# Substitutions in a minibinder against a STAS domain-containing protein

The target was a STAS domain-containing protein from Spirulinales.

Target sequence: MEIKGDKYRVHYDPQTSTIDFQGSLRRMGIADYAPIEKLLENVVEQNPPLITLNLYDLKLLNSAGIRMLSKFVIRIRNQKNIRMIINGTKDSTWQDSSLKNLQRLMPPSHLELRLH

Starting binder: QTPAEEEDERRYDENQFRLADETIRKNAGKSDEELLRALDENGRRALQVPTAAAAEALVEEVAQ

Predicted structure:
């Protein structure tokens, strides 16, 4: 499964249960995120025991994008049988701030944040 | 594009994720529905601000 935009790409590999975000998600409204949200919901509906969210190459995410991730984290938390690993980088200003803030929404037993 | 315009773009982008961060901080103790509604409202407001200064003012309002 893959969504491509002008400056970004989102891809899911079912072999590794990995969702990969690349590029920059700027000036996008809530409606612009709908295809990505549908991809995320389809992944959860497959009920994998582990989801790896790879954000290493996601350079920028706007406010509506943080909302999208928050909704996904809450969806995983409420499923309870799915664990999540989030891979990010300390070299990104939005990731160091916003990913640590997202941990407020999920118990540490079910979400592991890895900042490289 | 000038260095001042590049700096304004960086500030605008920074305040976009800062707004979401403050919204989560202020609403993390509420129900999931209340948190997501607040993120909806502030996400829509964030797209309507035309400048970095307006975005920063919105972040300050939400942080209050």
């Amino acid at each position: 499964m893959e969504i491509k935009g002008d400056k970004y790409r989102v891809h899911y590999d079912p072999q590794t249960s990995t969702i990969d975000f690349q590029g920059s998600l700027r000036r996008m409204g809530i409606a612009d995120y709908a295809p990505i949200e549908k991809l995320l919901e389809n992944v959860v509906e497959q009920n994998p025991p582990l989801i790896t969210l790879n954000l290493y190459d996601l350079k920028l995410l706007n406010s509506a994008g943080i909302r999208m991730l928050s909704k996904f984290v809450i969806r995983i938390r409420n499923q309870k049988n799915i664990r999540m690993i989030i891979n990010g980088t300390k070299d990104s200003t939005w990731q160091d701030s916003s990913l640590k803030n997202l941990q407020r929404l999920m118990p540490p037993s079910h979400l592991e944040l890895r900042l490289h | 594009q000038t260095p001042a315009e590049e700096e304004d773009e960086r500030r605008y982008d920074e305040n976009q994720f800062r707004l979401a961060d403050e919204t989560i901080r202020k609403n993390a103790g509420k129900s999931d529905e209340e948190l997501l509604r607040a993120l909806d409202e502030n996400g829509r407001r964030a797209l309507q601000v035309p400048t970095a200064a307006a975005a920063e003012a919105l972040v300050e309002e939400v942080a209050q």

All structures and outcomes were computed with a structure prediction model, and none was measured.

## L19Y + R44Y

The L19Y + R44Y candidate ranked lower than the starting design and was dropped. Binder positions 19 (helix 1) and 44 (helix 2) only grazed target Ser63 and Ile30, respectively, before and after. The tyrosines thus added bulk without packing, though neither could be blamed individually.

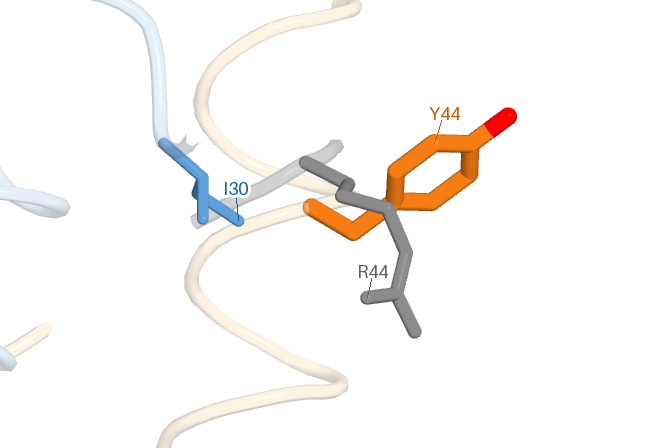
R44Y near target Ile30, with the old side chain gray, the new one orange and target residues blue. Dashes in these pictures mark polar contacts in a single prediction; the text counts only contacts that most of the models share.

## Q16E + G43V

Q16E + G43V was expected to help and became the parent. In helix 1, Glu16 kept the glutamine's packing against target Asn62 and added hydrogen bonds to the backbone and side chain of target Ser63. In helix 2, Val43 reached target Ile30, Ser63, Ala64 and Arg67, apparently filling space that glycine had left empty. Either change could have contributed.

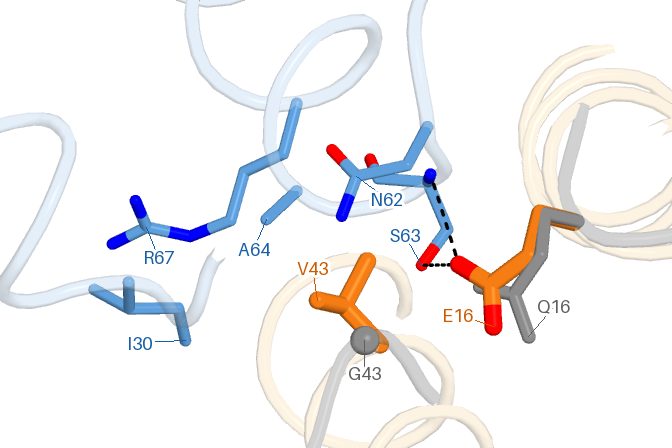
Q16E + G43V with target Ile30, Asn62, Ser63, Ala64 and Arg67.

## I24R + R25E + L36E + V43I

This combination was predicted to be severely damaging. No reliable binding arrangement emerged, so the cause remained open. Charges had replaced binder Ile24, which lay against target Asn101 and Leu105, and binder Leu36, which lay against target Lys71 and Ile74. Lost nonpolar packing may have outweighed any benefit of reversing the charge near target Arg104.

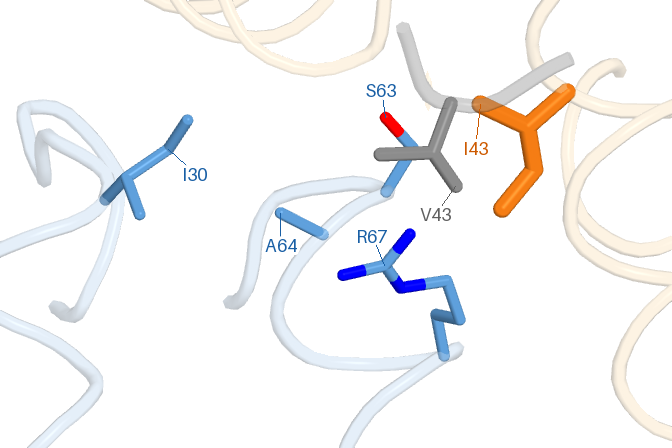
V43I with target Ile30, Ser63, Ala64 and Arg67.

## D32K

D32K alone ranked far below the parent, and the model could no longer place the binder with confidence. Asp32, in helix 2, had formed a salt bridge with target Arg77, hydrogen-bonded to Asn78 and rested against Ile74. Lysine probably turned attraction to the arginine into repulsion.

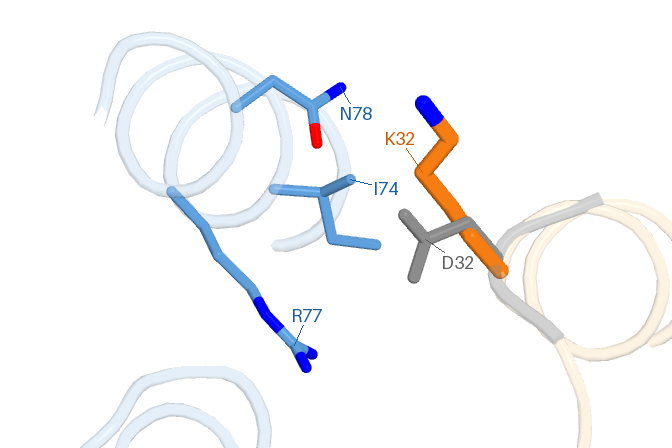
D32K with target Ile74, Arg77 and Asn78.

## Y12D

The Y12D candidate was expected to be a much weaker binder. Tyr12, in helix 1, had packed against target Arg27, whereas aspartate made no lasting contact. Despite its complementary charge, the short side chain apparently could not replace the ring's broad surface.

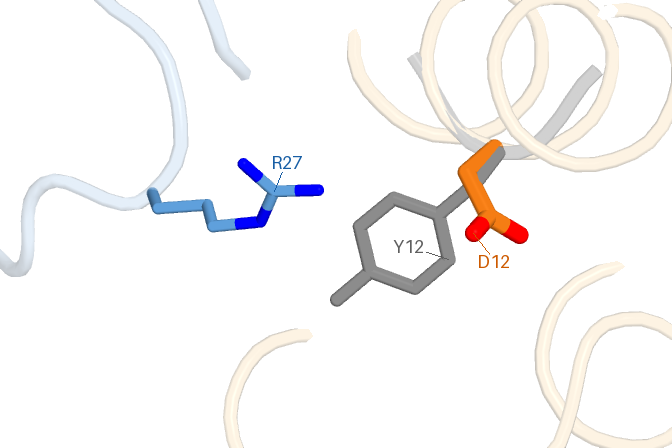
Y12D beside target Arg27.

## E16F

E16F was expected to hurt badly. Binder Phe16 still lay against target Asn62 and Ser63 but could not keep the glutamate's hydrogen bonds to Ser63, and several contacts with target residues 101–105 also disappeared. The position seemed to need a hydrogen-bond acceptor more than bulk.

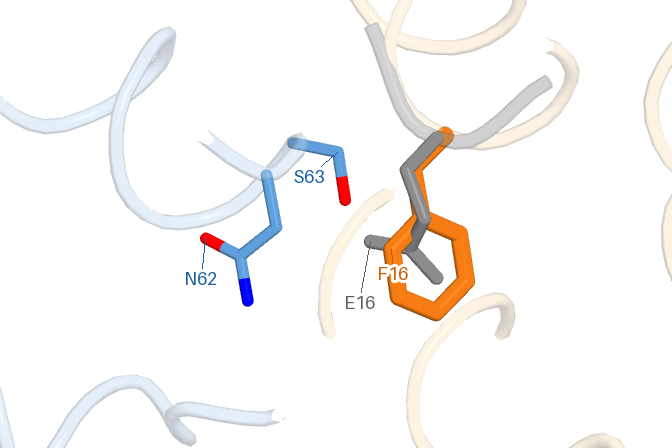
E16F with target Asn62 and Ser63.

## E9I + L35Y

Together, E9I + L35Y ranked much lower. Binder position 9 remained marginal to target Arg26, but could no longer complement its charge. Tyr35, in helix 2, kept the contact with target Leu105, reached Ile74 and hydrogen-bonded to Ser70. These gains came with losses elsewhere, including binder Glu16's packing on target Asn62, and neither substitution was isolated.

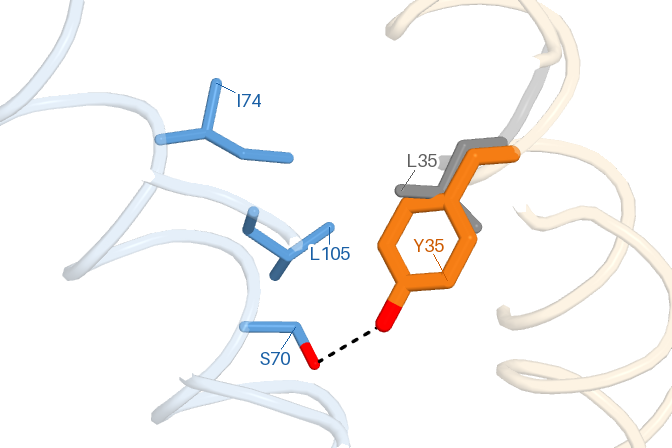
L35Y with target Ser70, Ile74 and Leu105.

## A20V + L36A

A20V + L36A was predicted to be tolerated, without advantage, and the parent was kept. Binder Val20 touched target Ser63 and Ile66 as alanine had, while Ala36 gave up most of the leucine's packing on target Lys71 and Ile74. A new salt bridge from binder Asp40 to target Lys71 may have compensated.

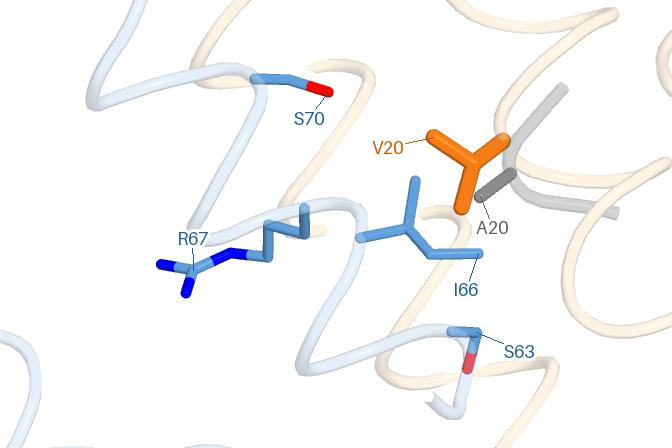
A20V with target Ser63, Ile66, Arg67 and Ser70.

## A46I

A46I ranked higher and was carried forward. Like alanine, Ile46 in helix 2 only brushed target Ser63, so its own contacts did not explain the gain. Binder Glu9 formed a salt bridge with target Arg26, but it had also done so in lower-ranking candidates.

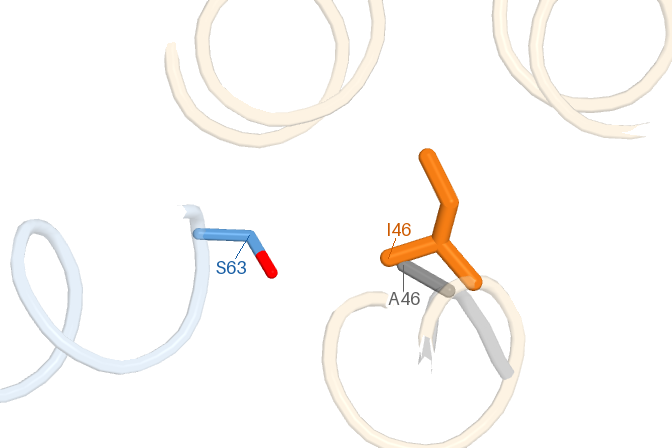
A46I near target Ser63.

## N15A + F17P + A20M + E41R

This candidate was expected to be a stronger binder and became the parent. In helix 1, Phe17 had packed against target Thr93, Trp94 and Ser97, whereas Pro17 met Ile66 and Trp94. The long, flexible Met20 extended alanine's contact with target Ile66 to Ser63 and Arg67. Binder positions 15 and 41 made no persistent contact in either form. Repacking around target Ile66 was a plausible cause, although the substitutions were not separated.

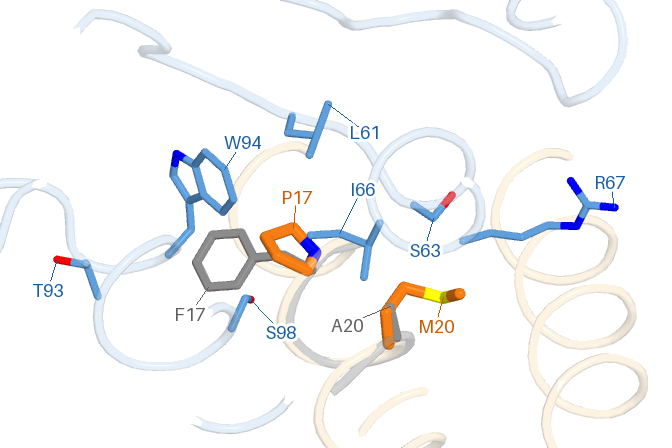
F17P + A20M with target Leu61, Ser63, Ile66, Arg67, Thr93, Trp94 and Ser98.

## L35F

L35F ranked level with the parent and was not adopted. Binder Phe35 retained the leucine's contact with target Leu105 and added Ile74. This nonpolar patch seemed to accommodate a ring without rewarding the extra packing.

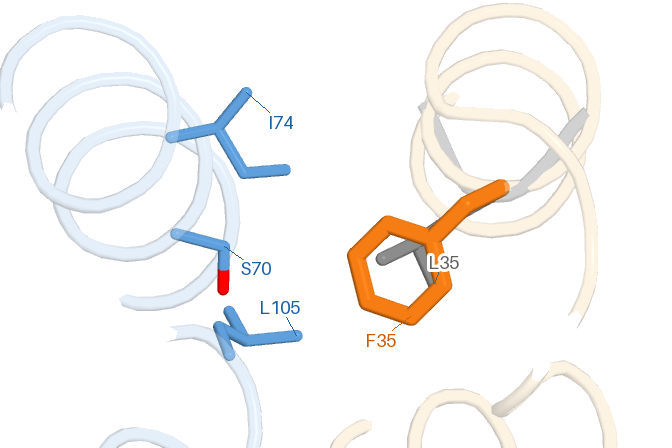
L35F with target Ser70, Ile74 and Leu105.

## V43N

V43N was predicted to be damaging. Binder Asn43 touched the same target residues as valine and added hydrogen bonds to target Ser63 and the Ala64 backbone. These may not have repaid the cost of stripping water from an amide beside target Ile30, where a nonpolar group had fitted.

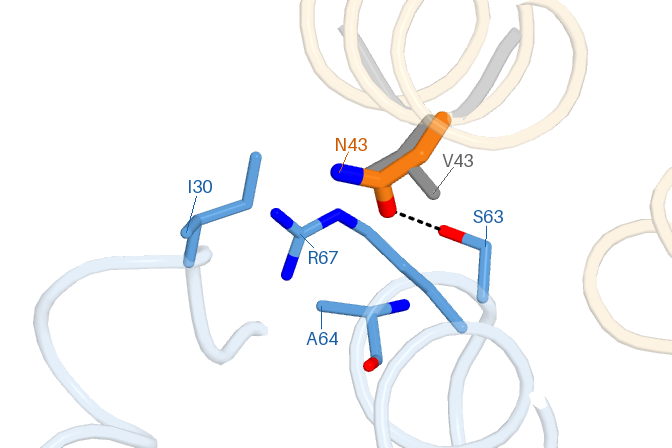
V43N with target Ile30, Ser63, Ala64 and Arg67.

## P17F + M20L + V43G + I46V

The ranking fell steeply with P17F + M20L + V43G + I46V. Binder Gly43 lost nearly all the valine's packing, and Phe17 lay against target Asn62 and Ser63 instead of Ile66 and Trp94. Binder Leu20 and Val46 both lost touch with target Ser63. Disrupted packing around that serine offered a likely explanation, with no single substitution clearly responsible.

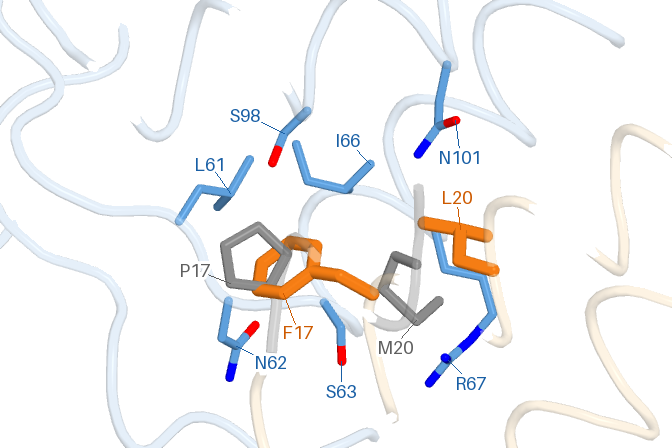
P17F + M20L with target Leu61, Asn62, Ser63, Ile66, Arg67, Ser98 and Asn101.

## D21A + A28V + L35I + L47Y

These substitutions left the ranking essentially unchanged and were not retained. Binder Ala21 traded the aspartate's hydrogen bonds to target Ser97 and Ser98 for packing on Asn101. Val28, in the binder's loop, settled against target Arg104, and Ile35 kept the contact with target Leu105. Binder Tyr47, replacing a loosely engaged leucine, hydrogen-bonded to target Asn62 and the Met28 backbone. Gains and losses may have cancelled.

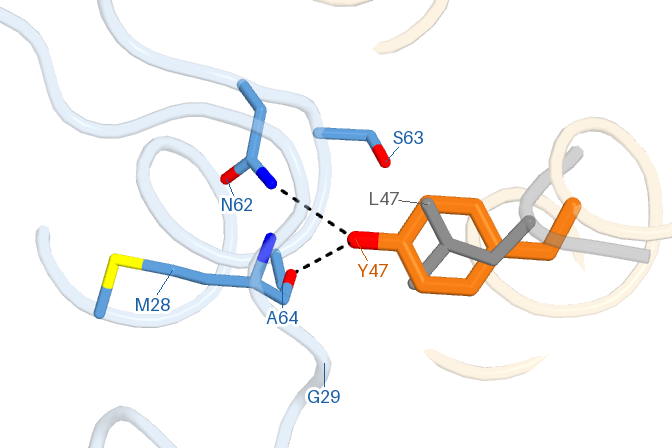
L47Y with target Met28, Gly29, Asn62, Ser63 and Ala64.

## D13S + M20K + D21E + L39A

A far weaker binder was expected from this combination. Its placement was too uncertain to assign contacts. Binder Asp13 had formed a salt bridge with target Arg26, which serine could not replace, and M20K put a positive charge where methionine had packed against target Ile66 and Arg67. Either could have mattered, as could lengthening binder Asp21 or trimming Leu39.

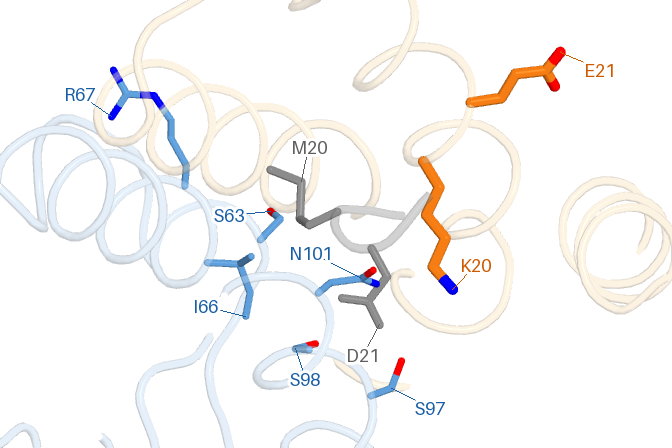
M20K + D21E laid onto the parent's pose, with target Ser63, Ile66, Arg67, Ser97, Ser98 and Asn101.

## E16P + D32I + L35W + D40N

This candidate ranked far lower. The model found no dependable arrangement for it. The substitutions removed binder carboxylates that had engaged target Ser63 (Glu16), Arg77 (Asp32) and Arg67 (Asp40), and introduced a bulky tryptophan where Leu35 had met target Leu105. The combined loss of polar anchors was a plausible cause.

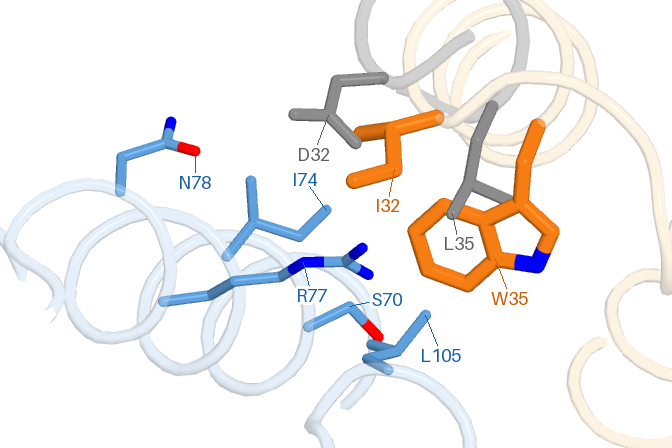
D32I + L35W with target Ser70, Ile74, Arg77, Asn78 and Leu105.

## R25V

R25V was predicted to be neutral, so the parent stood. Binder Arg25 had sat close to the like-charged target Arg104, whereas valine only skimmed target Asn101 and Arg104. Any repulsion was apparently minor.

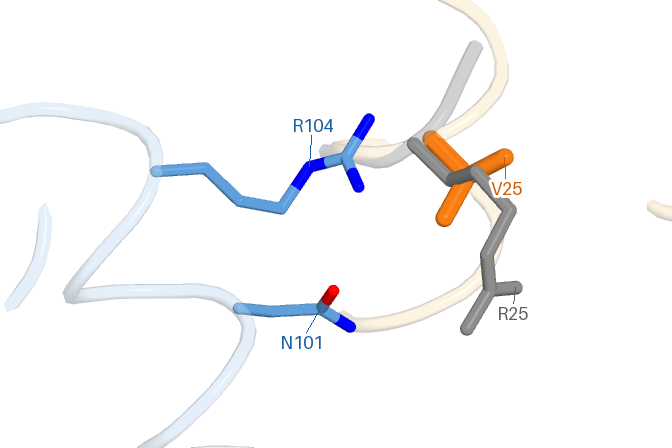
R25V near target Asn101 and Arg104.

## Final design and target preferences

The best design carried N15A + Q16E + F17P + A20M + E41R + G43V + A46I. It ranked far above the start, with a confidently predicted interface.

Final binder: QTPAEEEDERRYDEAEPRLMDETIRKNAGKSDEELLRALDRNVRRILQVPTAAAAEALVEEVAQ

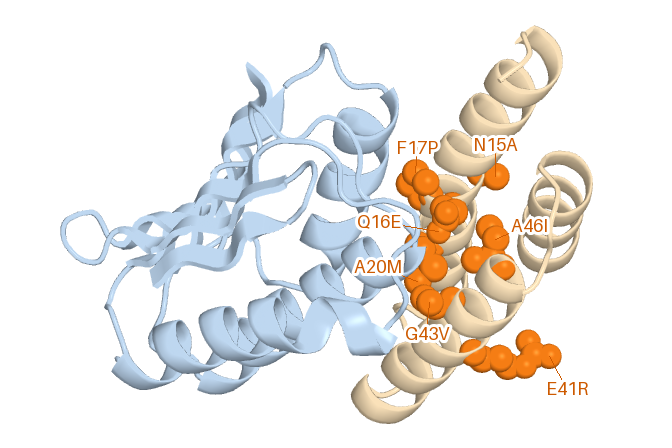
The whole final complex, with the target pale blue, the binder pale orange and side chains differing from the start as orange spheres.

The predictions favored acidic binder residues facing the target's arginines. Asp32 opposite Arg77 had the most direct support, while Glu9, Asp13 and Asp40, facing Arg26, Arg27 and Arg67, were changed only in combinations. Binder position 16 favored a hydrogen-bond acceptor for target Ser63, and position 12 favored tyrosine over aspartate beside target Arg27.

The favored nonpolar packing came from binder Val43, between target Ile30 and residues 63–67, and probably from Pro17 and Met20 around target Ile66. Binder Ile46 was preferred to alanine for unclear reasons. Position 35 accepted leucine or phenylalanine against target Leu105, and position 25 accepted arginine or valine.

The predictions argued against a positive charge at binder position 32, an aromatic ring at 16, asparagine at 43 and, less certainly, charges at the packed positions 20, 24 and 36. Additional contacts or hydrogen bonds did not by themselves secure a higher rank.